A binder for this site on a Streptococcus OsmC family peroxiredoxin faces a mixed surface. Leucine and phenylalanine side chains lie beside a threonine, a glutamine, a histidine and the backbone of a loop, so greasy and polar groups have to be met at close quarters.

The target sequence is: MYHHHIYGDRLFHTRSNGYGTSVELFGSTENGETPMSLMNIALASCVTMCVQSFWKHTFGDNQARIETSIDYEEGGFYLNVTLPALLTQHLENALRDFVAQKCRVKQLLAKDVTVVIDFHYHSKGA

The starting minibinder, 72 residues long, is: SEEEMMRVAAAAARRVNRAMKENPGLTLEQAMKILDKIDKMIERAFSSGGDETEEEILEKAMARIEELIAQN

Helix 1 of the binder reaches the target's F54, F59, A85, L86, H90, L91 and A94, while helix 2 meets the target's L86, T88, H90 and Y121. Every structure and outcome here is a computer prediction, with nothing measured. Each trial mutates the template, meaning the best design so far, and is compared with it.

## Trial 1: E2I and D39L

What happens when E2I and D39L make two acidic residues greasy? The binder's E2 hydrogen-bonds to the target's H90, and D39 to the target's T88 and H90 backbone.

Computed binding goes down sharply, and no reliable bound structure emerges. Losing those hydrogen bonds is a plausible cause, though the two mutations cannot be judged separately.

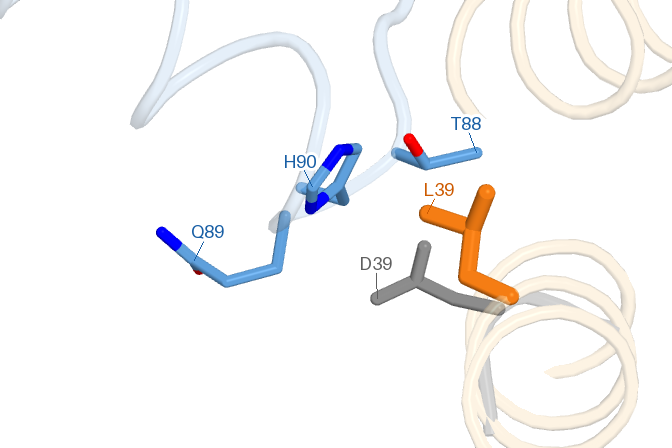
D39L is overlaid on the earlier pose near the target's T88, Q89 and H90, with the old side chain gray, the new one orange and target residues blue. These views use one predicted model apiece and draw its polar contacts as dashes; the discussion ignores those that don't recur across predictions.

## Trial 2: D39Y

Can D39Y alone stand in for the aspartate that bonds to the target's T88 and H90?

Predicted affinity is far lower, and the binder cannot be placed with confidence. Tyrosine's hydroxyl, on a bulky neutral ring, probably cannot do a carboxylate's job here.

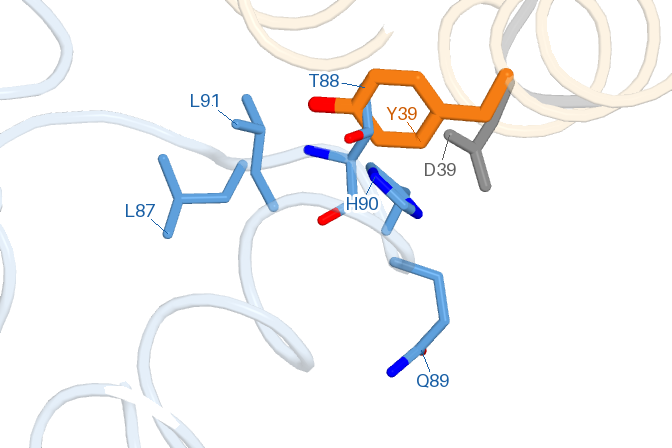
D39Y is overlaid on the earlier pose beside target residues L87 through L91.

## Trial 3: I38A

How does I38A fare, trimming a helix 2 residue that has no lasting contact with the target?

The predicted effect is negative. Alanine makes no consistent contact either, so the interface offers no explanation; isoleucine may help support the binder's own fold.

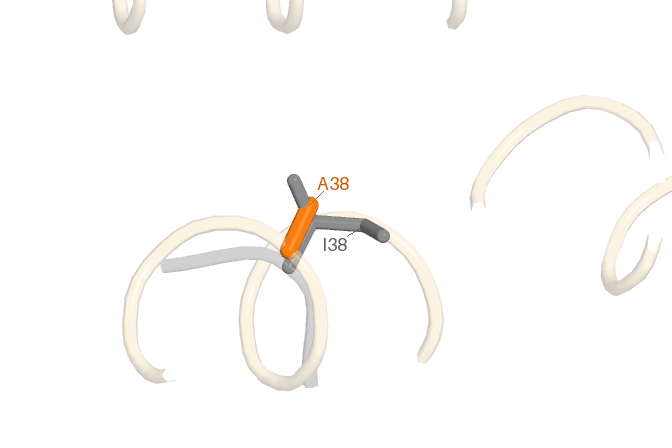
I38A is shown with no target residue near enough to draw.

## Trial 4: A10W

What does A10W do where a small helix 1 alanine rests against the target's F59?

Computed binding goes down. Tryptophan still meets that phenylalanine, but the binder's R14 loses touch with it, and E2 loses its hydrogen bond to the target's H90. The large ring may nudge helix 1 out of place.

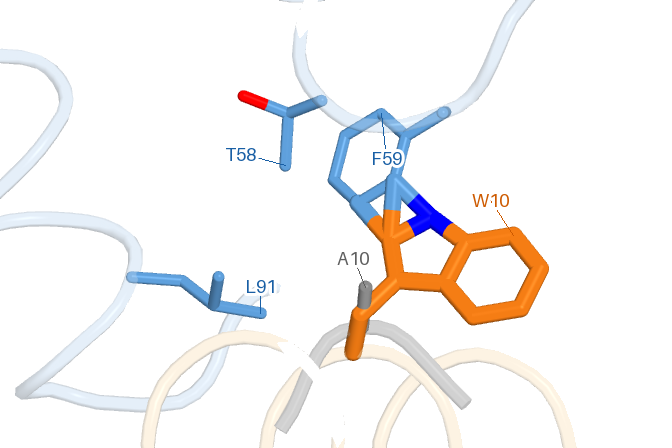
A10W appears with the target's T58, F59 and L91.

## Trial 5: A9M

And what of A9M, which lengthens the neighboring alanine that touches the target's L91?

Predicted affinity is higher, and A9M joins the template. Methionine spans the target's T88, H90 and L91, probably filling space that alanine leaves open. The target's H90 also gains contact with the binder's M6 and E43, and a side-chain hydrogen bond with D39 in place of the one with E2. The binder's M6 lets go of the target's F54 and L91.

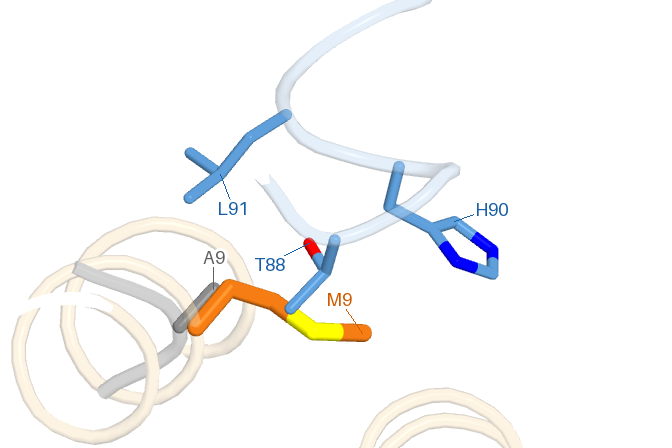
A9M is shown beside the target's T88, H90 and L91.

## Trial 6: A10Y and A13V

What comes of enlarging two alanines with A10Y and A13V? The first lies against the target's F59, and the second only grazes the target's F59, L86 and L91.

The predicted effect is strongly negative. Tyrosine contacts the target's T58 and F59, and valine the target's F59, L87 and L91, while the binder's R14 loses its contact. The added contacts may come with crowding, though neither mutation can be singled out.

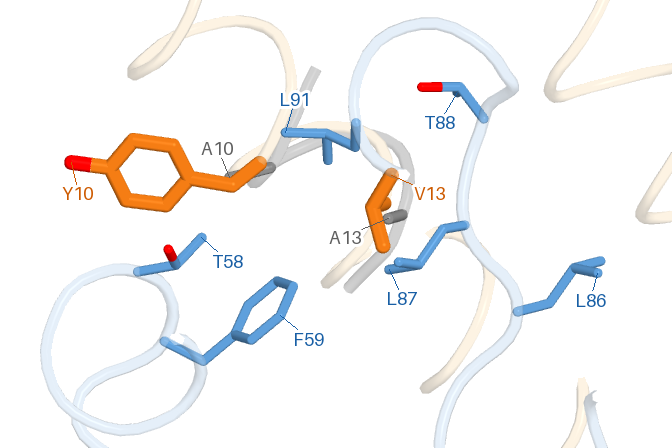
A10Y and A13V appear among target residues including T58, F59, L87 and L91.

## Trial 7: L35Q

How does the interface respond to L35Q, which puts an amide where leucine meets the target's L86?

Computed binding drops steeply, leaving no dependable picture of the complex. A polar group is probably a poor substitute in this greasy leucine pairing.

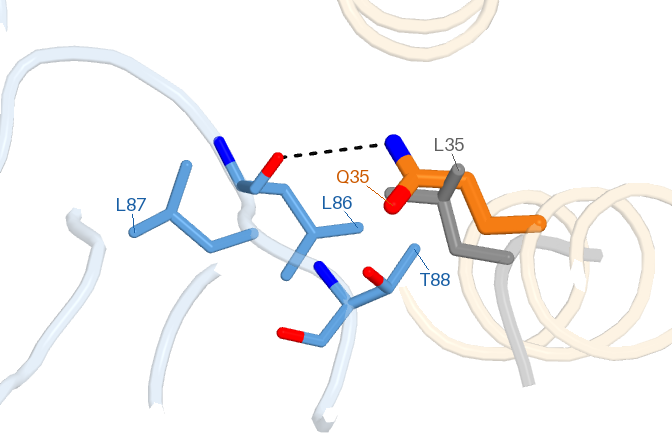
L35Q is drawn with the target's L86, L87 and T88.

## Trial 8: N17M and E43S

What follows from N17M with E43S? The binder's N17 sits against the target's A85 and L86 and hydrogen-bonds to the latter's backbone, while E43 touches the target's H90.

Predicted affinity is much lower, and the bound arrangement is uncertain. Methionine cannot reproduce asparagine's hydrogen bond, which is a likely cost, but E43S may contribute too.

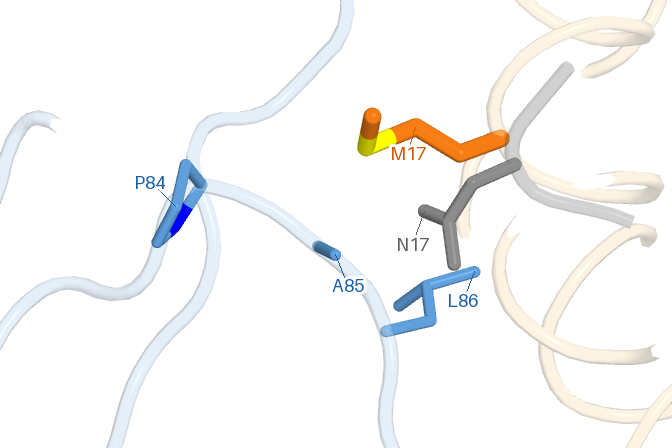
N17M is shown near the target's P84, A85 and L86.

## Trial 9: D39E

Does one extra methylene, in D39E, make a difference? The aspartate now touches the target's T88, Q89 and H90, bonding to both the backbone and side chain of that histidine.

Computed binding goes up, so the template now carries A9M and D39E. Glutamate keeps the same neighbors and bonds to the backbone of both Q89 and H90 on the target. Its longer reach probably sets the carboxylate better against the start of that helix, where exposed NH groups suit a negative charge. The binder's E2 regains its bond to the histidine as M5, M6 and E43 leave it, and M6 returns to the target's F54 and L91.

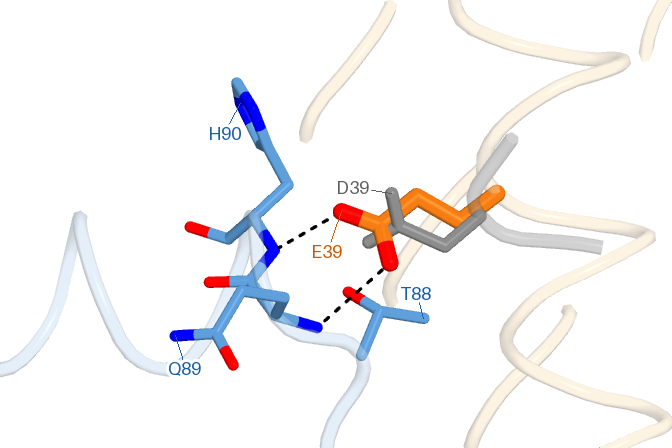
D39E appears beside the target's T88, Q89 and H90.

## Trial 10: A31M

What if A31M extends a helix 2 alanine that only brushes the target's L86?

The predicted effect is large and negative. Methionine makes no more of that contact than alanine does, so the contacts leave the drop unexplained.

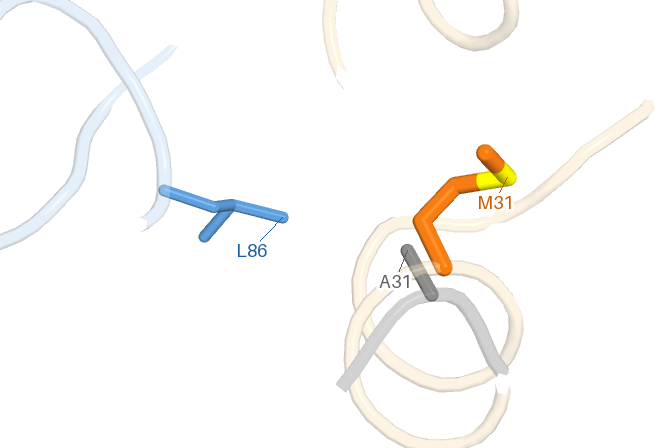
A31M is drawn with the target's L86.

## Trial 11: R14F

The binder's R14 leans on the target's F59, so what does an aromatic ring do there, in R14F?

Predicted affinity falls a long way. The new ring finds no stable partner on the target, while the binder's M6 and E39 lose packing against the target's F54 and H90, respectively. Arginine's flexible chain may reach where a rigid ring cannot.

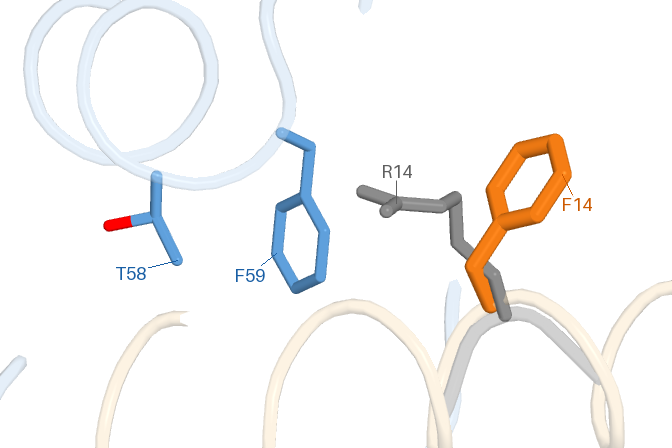
R14F is shown near the target's T58 and F59.

## Trial 12: A10I

How does a branched aliphatic side chain, from A10I, compare with the alanine facing the target's F59?

Computed binding is lower. Isoleucine touches the target's T58 and F59, and some contacts form elsewhere, but the binder's M6 leaves the target's F54 and A94, and M20 leaves the target's Y121. Extra bulk here again seems to shift helix 1.

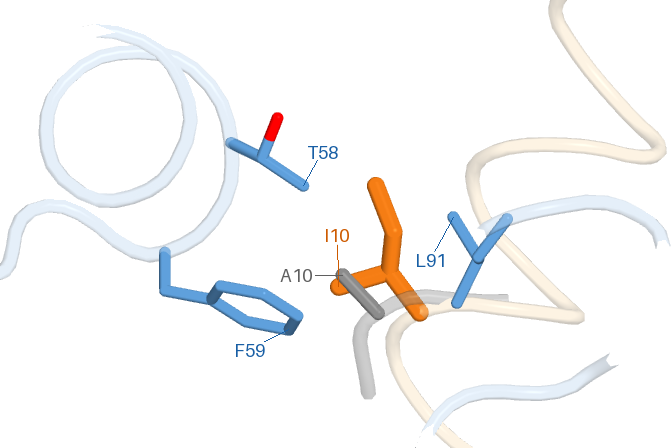
A10I appears with the target's T58, F59 and L91.

## Trial 13: E39K

What happens when E39K reverses the charge that bonds to the target's Q89 and H90 backbone?

Predicted affinity is far lower, with no trustworthy placement of the binder. Lysine's charged amine cannot accept hydrogen bonds from backbone NH groups. Taken with the leucine and tyrosine variants, this suggests that the position calls for an acid.

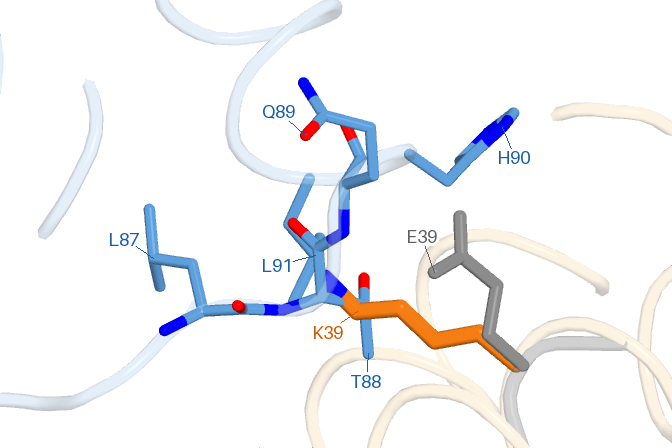
E39K is overlaid on the earlier pose beside target residues L87 through L91.

## Trial 14: A10F

What does A10F bring, replacing the alanine at the target's F59 with a matching ring?

Computed binding goes down a great deal. The ring only skims the target's F59 and L91, and the binder's E39 loses its packing against the target's H90. Like the other large residues tried here, phenylalanine probably lacks room to settle.

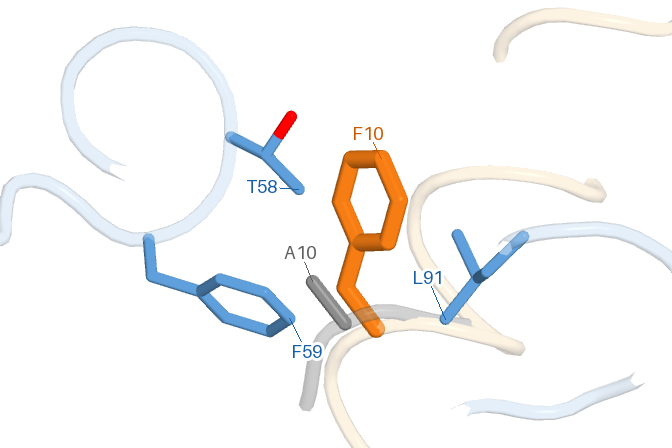
A10F is drawn with the target's T58, F59 and L91.

## Trial 15: A13M

How does flexible methionine fare in A13M, where alanine lightly touches the target's F59, L86 and L91?

The predicted effect is strongly negative. Methionine does nestle against the target's F59, L87 and L91, while the binder's M6 loses the target's F54. As in the variant containing A13V, a larger residue may keep the helix from seating closely.

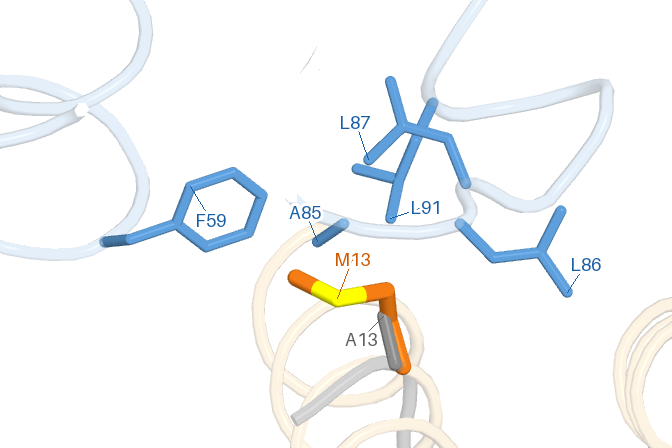
A13M is shown among the target's F59, A85, L86, L87 and L91.

## Trial 16: L35V

What if L35V shortens the leucine lying against the target's L86 and T88 but keeps it greasy?

Predicted affinity is lower. Valine retains both neighbors, yet the binder's M20 loses the target's Y121, and L28 loses the target's L86. Together with L35Q, this suggests that leucine's reach and its nonpolar character both matter.

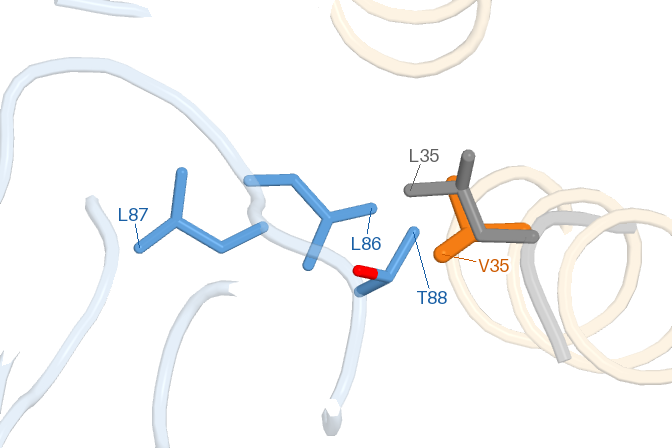
L35V appears beside the target's L86, L87 and T88.

## Trial 17: M20Y and L28Q

What do M20Y and L28Q do together, at positions that both contact the target's L86 and Y121?

Computed binding goes up, and both mutations enter the template. Each new residue keeps the target's L86 and gives up Y121. Tyrosine also lies against the target's K124 and bonds to it through its own backbone. Elsewhere, the binder's K21 bonds to the target's P84 backbone, and A10 gains the target's T58. A better fit along these loops may explain the gain, but neither mutation is tested alone.

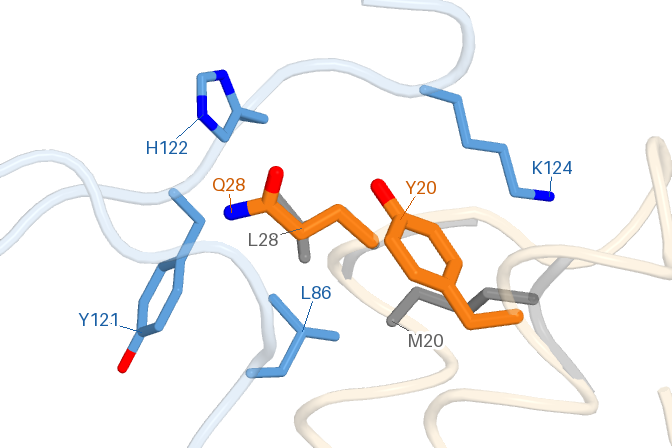
M20Y and L28Q are shown with the target's L86, Y121, H122 and K124.

## Which design comes out ahead?

The best design carries A9M, M20Y, L28Q and D39E. Its predicted affinity is far higher than the starting design's, and its interface is modelled with confidence.

Its sequence is: SEEEMMRVMAAAARRVNRAYKENPGLTQEQAMKILDKIEKMIERAFSSGGDETEEEILEKAMARIEELIAQN

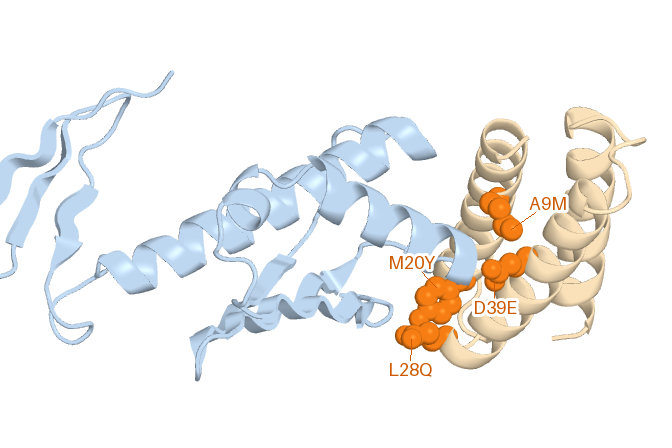
The whole final complex shows the target in pale blue, the binder in pale orange and the side chains that differ from the start as orange spheres.

## What does this target want from a binder?

The predictions favor an acid at binder position 39, preferably glutamate, to bond to the target's Q89 and H90 backbone. They also favor methionine over alanine at position 9, reaching across the target's T88, H90 and L91.

Around the target's L86, the favored arrangement has leucine at binder position 35 and asparagine at 17 for a backbone hydrogen bond, with M32 alongside. Tyrosine at 20, paired with glutamine at 28, extends the interface to the target's K124. The evidence for positions 17, 20 and 28 comes only from double mutations, and position 32 is untested.

Facing the target's F59, the predictions prefer small alanines at binder positions 10 and 13, and arginine over phenylalanine at 14. They argue against adding bulk at 10, 13 or 31, removing the negative charge at 39, making 35 shorter or polar, and trimming I38, even though it has no lasting contact with the target.